A lone tryptophan sat among the strands of this binding site, in the company of several acidic side chains and a pair of loop cysteines. The target was a family 16 glycosyl hydrolase from Micrococcaceae, and the binder a nanobody.

Here was the target: MRTSDRDPKYHPVLILWPNNNTSPNCAEIDYAEGTSDTSKIKFFLHYACSGSNFQTQRAQTIDTTQWHNYAVQWTPSGITGYIDGVPWFTDTDPAHQPTAGMHQTIQLDWFPDGTATKPSQMQVDWVRVYA

And here was the starting nanobody: QVQLVESGGGLVQPGGSLRLSCAASGIIFGISYVGWYRQAPGKQRELVARSDPGGGTEYADSVKGRFTISRDNDKSTVYLQMNSLKPEDTAVYYCNIIYREPSNGIRRESWGQGTQVTVSS

This is the structural model for those sequences.
Amino acid sequence: MRTSDRDPKYHPVLILWPNNNTSPNCAEIDYAEGTSDTSKIKFFLHYACSGSNFQTQRAQTIDTTQWHNYAVQWTPSGITGYIDGVPWFTDTDPAHQPTAGMHQTIQLDWFPDGTATKPSQMQVDWVRVYA
Amino acid sequence: QVQLVESGGGLVQPGGSLRLSCAASGIIFGISYVGWYRQAPGKQRELVARSDPGGGTEYADSVKGRFTISRDNDKSTVYLQMNSLKPEDTAVYYCNIIYREPSNGIRRESWGQGTQVTVSS
């Protein structure tokens, strides 16, 4: 995945979301998410619907205008996120692990603030899923 | 269905305070971006404040230091504490939520009906 020199109001996201469409609203793996800080990429693991302990996260400085391989491994032993084959996120807490099968989505989200938004792109070359 | 219920608007004198509330239902509130916009007569709707799921906040320059956004994830409610109010803060204030649809994870936006804030001497 890479982006153009995006407007900070456009957030690229690579997500694993529960397959059954009726899964708990509280399970989500955002294995690459751009935010208003365009110098960074984030990993979010959401696992609760309420309270202050509902997610864990990691941020990494990266040039998202270059091609990078963003990956996630989800196994019975935990979740590991990778950038270009290098691990940068790990969560092995059994209480945080998703309990349903998941599918991949690709999104470019707009967060308007009343100012002009410059044209922005997100490009994905390929997606591979291993069971 | 997503439902947003706003309250706390009204008439206040310059230098006064108001607290706006917006209660949400039908979404995962904790992972949502929640915020307040305002629209004065004849002007474009503008962002006032936004709270992100990671604890970050964003404010319009015109309200920094005077307004504070907060959220209570257990009550699915976002608040705007407005202090040192000025006549130029007079507007309809709208609750805004950017949420993920529970069934498919697609990000969507929803708006409240608006609450009037009037600051006059």
């Amino acid at each position: 995945m890479r982006t153009s020199d995006r407007d900070p109001k456009y957030h690229p996201v690579l997500i694993l979301w529960p397959n059954n469409n009726t899964s708990p609203n509280c399970a989500e793996i955002d294995y690459a998410e751009g935010t208003s800080d365009t110098s960074k990429i984030k990993f979010f693991l959401h696992y609760a619907c309420s309270g202050s302990n509902f997610q864990t996260q990691r941020a990494q400085t990266i040039d998202t205008t270059q091609w990078h391989n963003y990956a996630v491994q989800w196994t019975p032993s935990g979740i590991t996120g990778y950038i270009d084959g290098v691990p940068w996120f790990t969560d092995t807490d059994p209480a945080h692990q998703p309990t349903a099968g998941m599918h991949q989505t690709i999104q470019l989200d707009w967060f308007p603030d009343g100012t002009a938004t410059k044209p922005s792109q997100m490009q994905v070359d390929w997606v591979r899923v291993y069971a | 269905q997503v439902q947003l219920v706003e309250s706390g608007g009204g008439l206040v004198q310059p230098g006064g305070s108001l607290r706006l509330s917006c209660a949400a239902s039908g979404i995962i509130f904790g992972i949502s971006y929640v915020g307040w916009y305002r629209q004065a007569p004849g002007k474009q709707r503008e962002l006032v404040a936004r709270s992100d799921p990671g604890g970050g906040t964003e404010y319009a320059d015109s309200v920094k230091g005077r307004f504070t956004i907060s959220r209570d994830n257990d009550k699915s409610t976002v608040y705007l504490q407005m202090n040192s109010l000025k006549p130029e803060d007079t507007a309809v204030y709208y609750c805004n939520i950017i949420y993920r649809e529970p069934s498919n994870g697609i990000r969507r936006e929803s708006w409240g009906q608006g609450t009037q804030v009037t600051v006059s001497s």

Every structure and binding effect here was computed, and nothing was measured. Numbering is sequential along each chain, with no antibody scheme.

At the start, the binder's CDR1 lay against target Cys26 and His46, while CDR2 met target Phe54. CDR3 reached the tryptophan, target Trp17, and offered arginines to target Glu28, Glu33 and Asp109.

Let's begin with I31V, a swap in CDR1, where the isoleucine rested on target His46. Predicted affinity was about the same, so the starting sequence remained the working design. Valine only grazed target Cys26, Ala48, Cys49 and Phe54, suggesting that the His46 contact was dispensable at this stage.

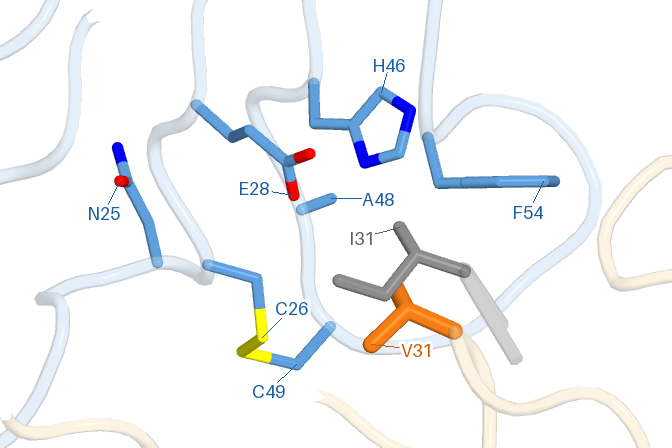
I31V near target Cys26, His46 and Phe54, with the old side chain gray, the new one orange and target residues blue. Each close-up shows one of several predicted models, with close polar atoms joined by dashes; only those that persist from model to model count as bonds in the text.

Nearby, I28W replaced an isoleucine that leaned on target Cys26. This mutant came out ahead in the prediction and became the working design. Tryptophan spread across target Cys26, Ala27, His46, Ala48 and Cys49, and hydrogen-bonded to the Ala48 backbone. The broad ring probably covered surface that isoleucine could not reach.

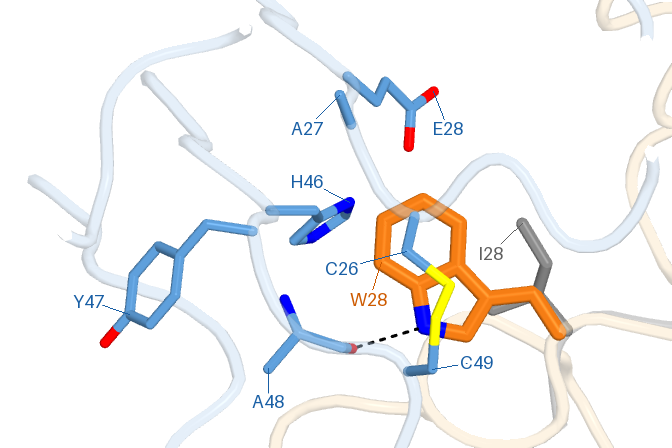
I28W beside target Cys26, His46, Ala48 and Cys49.

In CDR3, N104S changed an asparagine that just brushed target Trp17, His103 and Thr105. The calculation had no real preference, and the swap was left aside. Serine made a backbone hydrogen bond to target His103, apparently for little net benefit.

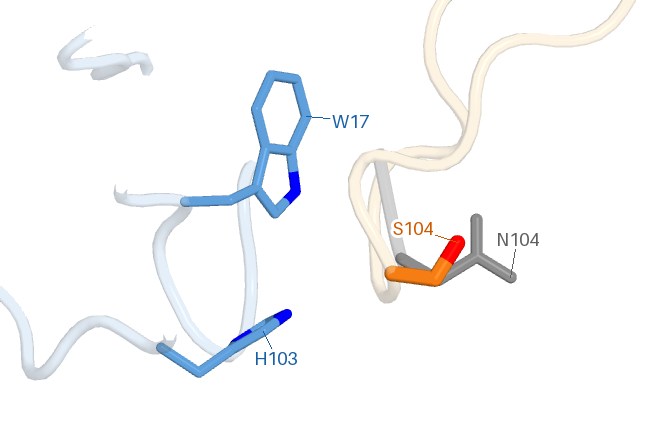
N104S with target Trp17 and His103.

What about N104T, at the same lightly engaged asparagine? It finished level in the prediction and was not kept either. Threonine made the same backbone bond, so this position seemed indifferent among small polar residues.

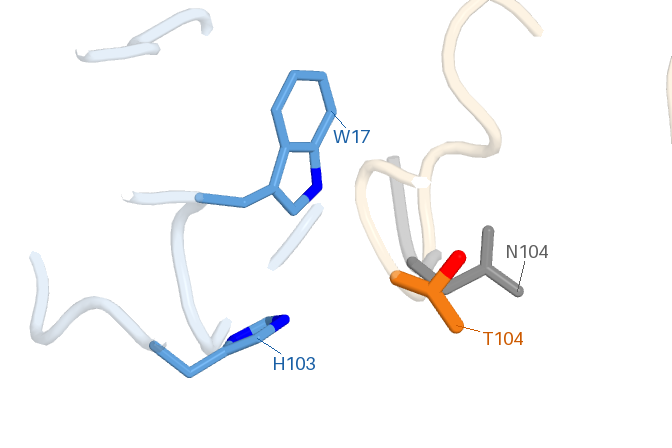
N104T with target Trp17 and His103.

R100G/S103R/R107Y altered CDR3 more broadly. Binder Arg100 had lain on target Trp17 and formed salt bridges with target Glu28 and Asp109. Binder Ser103 had touched target Asn21, while binder Arg107 had paired with target Asp109 and rested on Phe111. Predicted affinity was far lower, and the mutant was dropped. No reliable pose emerged. Removing both arginines from their acidic partners was a plausible cause, though no swap was tested alone.

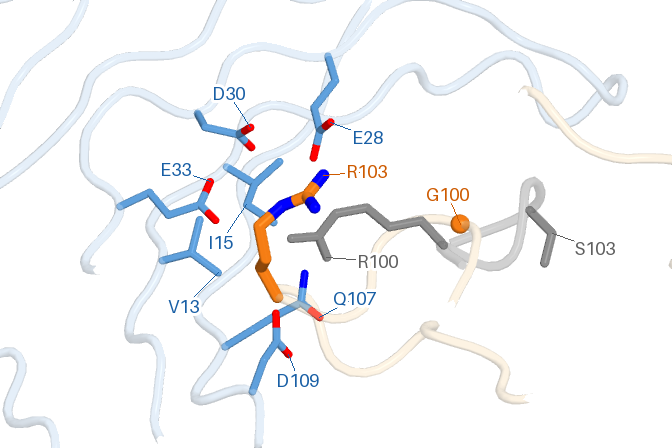
S103R and R100G, overlaid on the earlier pose, near target Glu28, Asp30 and Asp109.

R100K/E101I/S103P changed the same Arg100 and Ser103, along with binder Glu101, which skimmed target Trp17. The calculation strongly disfavored it, so the working design stayed. The binder could not be placed with confidence. Keeping a positive charge at position 100 was not enough here: perhaps arginine's shape mattered, or perhaps the other swaps distorted the loop.

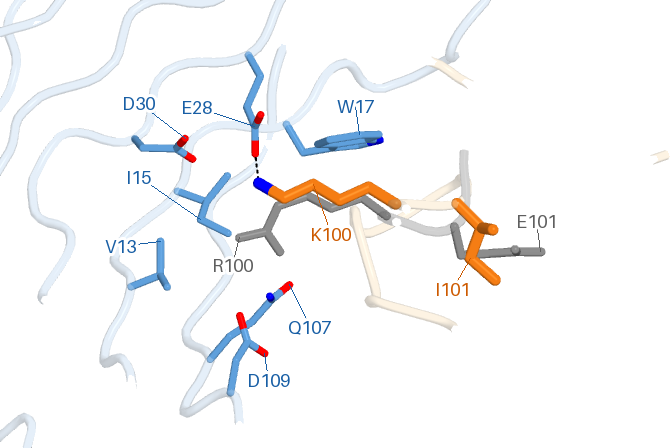
R100K and E101I near target Trp17, Glu28 and Asp109.

W28M/N104Y exchanged the binder tryptophan covering the target's cysteines and the asparagine at the edge of target Trp17. It came out far behind in the prediction and was discarded. With no dependable pose, we could only suspect the loss of the ring's packing, the added bulk in CDR3, or both.

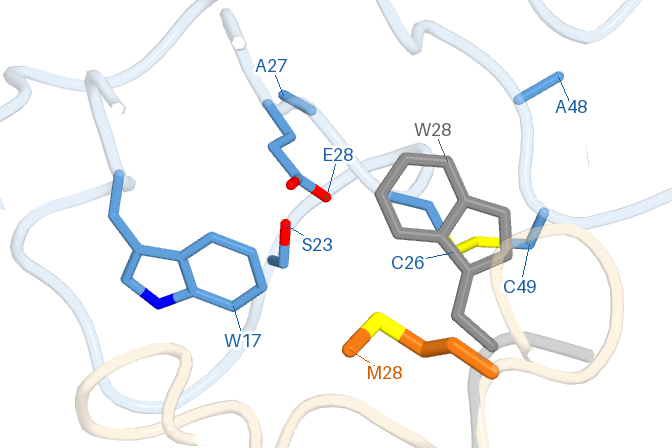
W28M near target Cys26, Ala48 and Cys49.

Next came I31V/Y33F/S103L. Binder Ile31 by now touched target Trp17, His46 and Phe54; the tyrosine lay on target Phe111, and the serine on target Asn21. The combination was expected to reduce affinity and was not adopted. Its pose was uncertain, so contacts offered no explanation. I31V had been neutral earlier, but that was before tryptophan arrived nearby.

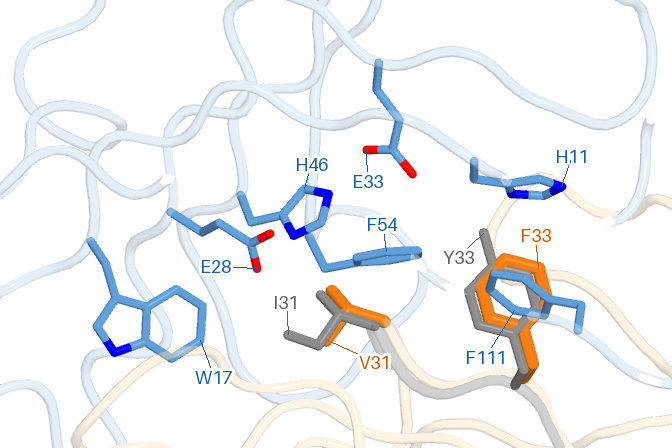
I31V and Y33F with target Glu33, His46, Phe54 and Phe111.

G30S/E109P involved a CDR1 glycine that grazed target Phe54 and a CDR3 glutamate with no lasting target contact. Predicted affinity was higher, and both swaps entered the working design. Binder Ser30 settled against target Phe54 and hydrogen-bonded to the backbone of target Cys49, while the proline found no steady partner. Serine offered the more visible explanation, although proline might have helped by stiffening its loop.

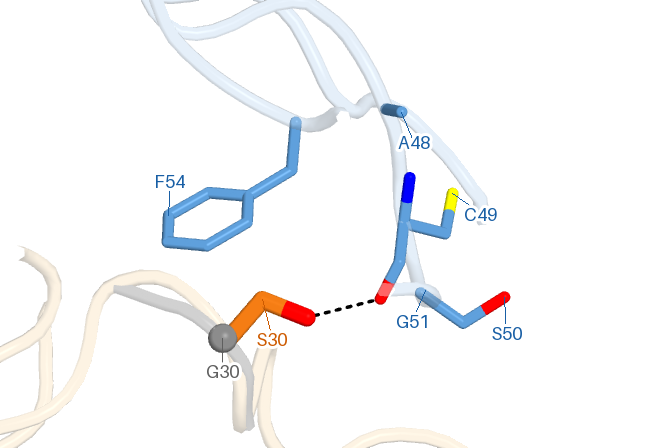
G30S beside target Cys49, Gly51 and Phe54.

Over in CDR2, P53L replaced a proline resting on target Phe54. This mutant was disfavored by the calculation and set aside. Leucine kept that contact and made a backbone hydrogen bond to target Gln55. But binder Trp28, while gaining target Thr22, lost its packing on target Ala27 and His46 and its bond to Ala48. The cost may therefore have been paid in the neighboring loop.

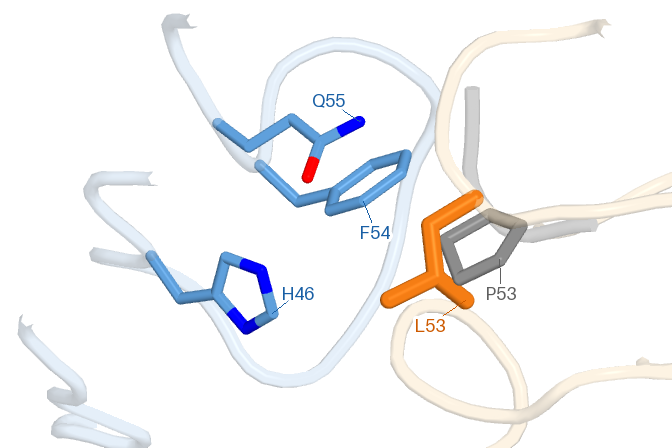
P53L with target His46, Phe54 and Gln55.

P53K/P102Q/R107N changed that proline again. It also replaced binder Pro102, whose backbone bonded to target Trp17, and binder Arg107, then salt-bridged to target Glu33 and Asp109. The mutant came out ahead in the prediction and was carried forward. Binder Lys53 formed salt bridges with target Asp30 and Glu33, lay along target Phe44 and His46, and hydrogen-bonded to that histidine. The glutamine preserved the backbone bond, and the asparagine simply touched target Asp109. Unlike leucine, lysine could carry a charge past the aromatic rings to the acids. That was a likely source of the gain, though the swaps were never separated.

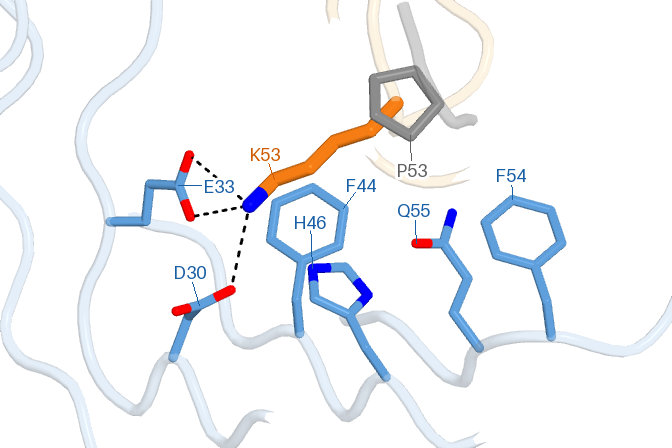
P53K among target Asp30, Glu33, Phe44 and His46.

S30K/K53E/R100T replaced that lysine, together with the binder serine on target Phe54 and the binder arginine on target Trp17, Glu28 and Asp109. Predicted affinity was much lower, and none of the swaps was kept. No trustworthy pose was found. Plausibly, the acidic site repelled the new glutamate while also losing its arginine partner.

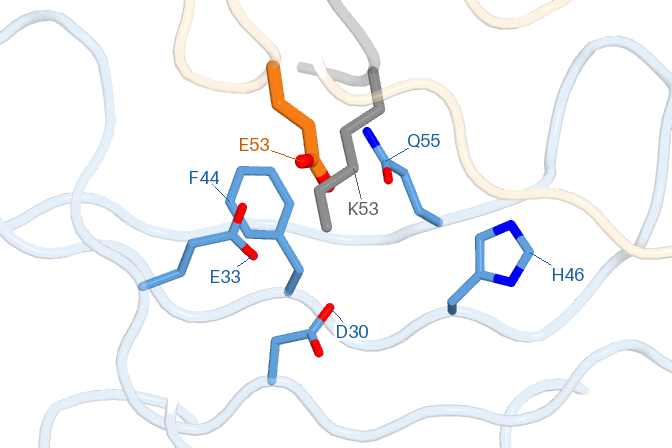
K53E near target Asp30, Glu33 and His46.

S30D changed only the serine lying against target Phe54. It was expected to reduce affinity sharply, leaving the working design as it was. Aspartate still touched Phe54, but binder Trp28 lost contact with target Trp17, Ala27 and Glu28. A carboxylate may have been unwelcome near the backbone carbonyls of the target loop, shifting CDR1.

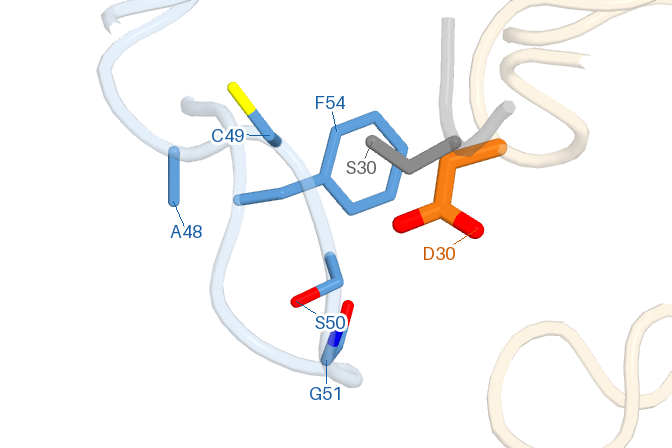
S30D beside target Cys49, Ser50 and Phe54.

Now consider W28P/N104S/P109E. Binder Trp28 spanned a broad patch that included target Trp17, His46 and both cysteines. The asparagine brushed target Trp17, and the proline had no regular partner. The calculation favored this mutant, which became the working design. Binder Pro28 touched only target Cys26 and Cys49, but binder Phe29 and Ser30 now both made backbone-to-backbone hydrogen bonds with target Cys49. The new serine and restored glutamate made only glancing contacts. Proline may have shaped CDR1 for backbone pairing in a way that flexible methionine could not, although both arrived with other swaps.

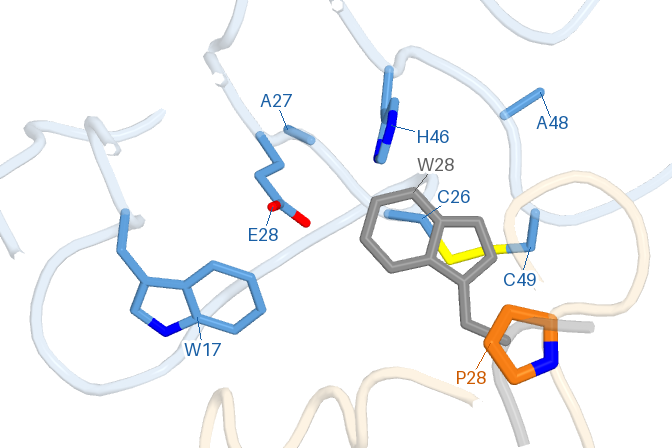
W28P with target Trp17, Cys26, His46 and Cys49.

S103D replaced a CDR3 serine whose backbone now hydrogen-bonded to target Asn21. The mutant fell far behind in the prediction and was dropped. The binder took a different pose, with the aspartate against target Thr35 and hydrogen-bonded to target Ser36. Added negative charge may have made the original placement over an acidic site less favorable.

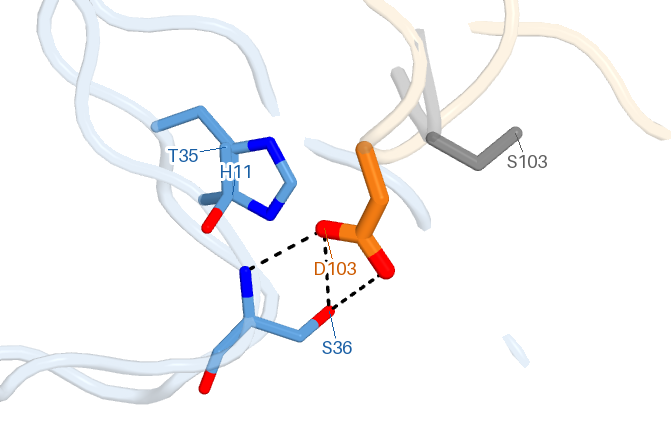
S103D near target His11, Thr35 and Ser36, with the earlier binder overlaid on the mutant's pose.

In S30T/G105T/E109S, the serine had bonded to the backbones of target Cys49 and Gly51. The glycine had skimmed target Trp17, Asn21 and Gln107, and the glutamate target Pro112. Predicted affinity was far lower, so the working design stood. Binder Thr105 gained hydrogen bonds to target Gln107, and binder Thr30 bonded to the backbone of target Ala48. However, binder Pro28 left both cysteines, and binder Phe29 lost its backbone pairing. Disturbing CDR1, perhaps through threonine's branching, seemed to outweigh the new bonds.

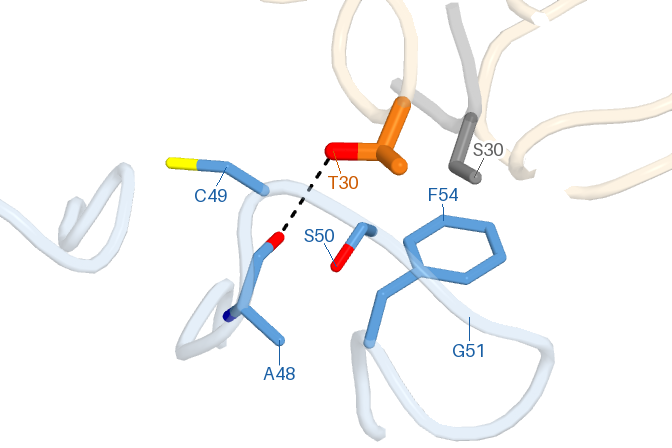
S30T beside target Ala48, Cys49, Ser50 and Phe54.

I31V/G105L/N107S changed the isoleucine on target Cys26, His46 and Phe54, the same glycine, and an asparagine lightly touching target Asp109 and Phe111. It was heavily disfavored by the calculation and was not retained. Leucine reached target Trp17 and Thr105, and serine grazed target Asp109, but binder Val31 and Pro28 both lacked contact with target Cys26. Binder Ser103 also lost its bond to target Asn21. Looser CDR1 packing or a crowded CDR3 could have been responsible.

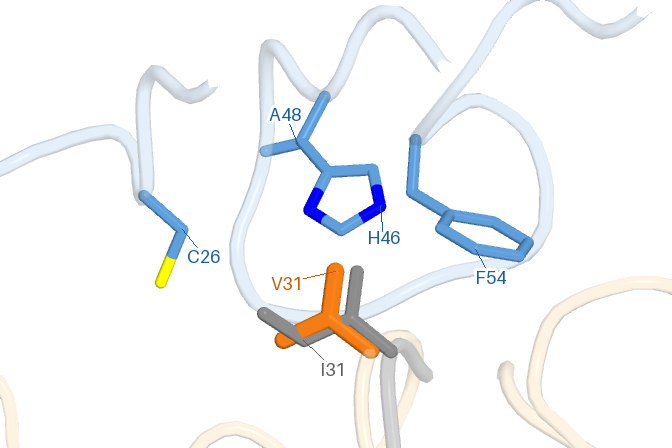
I31V with target Cys26, His46, Ala48 and Phe54.

The best design overall thus carried I28P/G30S/P53K/P102Q/N104S/R107N. It came out far ahead of the start in the prediction, with a confidently modelled interface.

Its sequence was: QVQLVESGGGLVQPGGSLRLSCAASGIPFSISYVGWYRQAPGKQRELVARSDKGGGTEYADSVKGRFTISRDNDKSTVYLQMNSLKPEDTAVYYCNIIYREQSSGINRESWGQGTQVTVSS

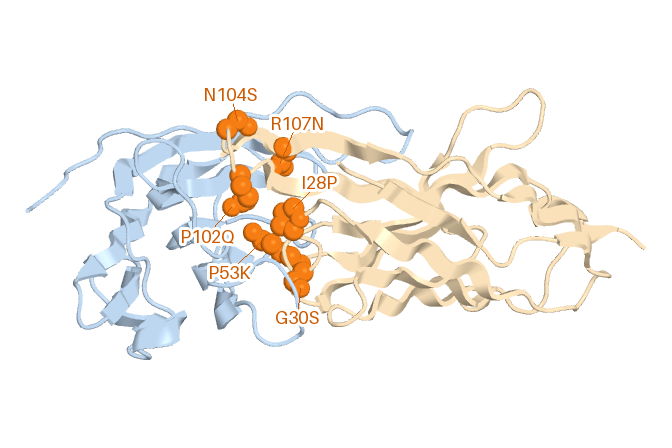
The whole final complex, with the target pale blue, the binder pale orange and side chains that differ from the start as orange spheres.

So what did this target want from a binder? The predictions favored long, positive side chains facing its acids: binder Lys53 reaching target Asp30 and Glu33, and binder Arg100 lying on target Trp17 while pairing with Glu28 and Asp109. Every mutant lacking that arginine fared much worse, though each carried other swaps too.

They also favored a CDR1 fitted closely to the target's cysteines. That meant tryptophan at binder position 28 for broad packing or, in the best design, proline with backbone pairing beside it, along with a small, neutral serine at 30 and a hydrophobic isoleucine at 31. Binder Tyr33 and Ile98 covered target Phe111, while binder Tyr37 and Arg50 bonded to the backbone of target Pro112.

The calculations argued against acidic residues at binder positions 30 and 103, and probably 53. Less certainly, they argued against threonine at 30 or larger residues in place of binder Gly105. Above all, they tended to disfavor new contacts that came with a looser fit of CDR1 against the target.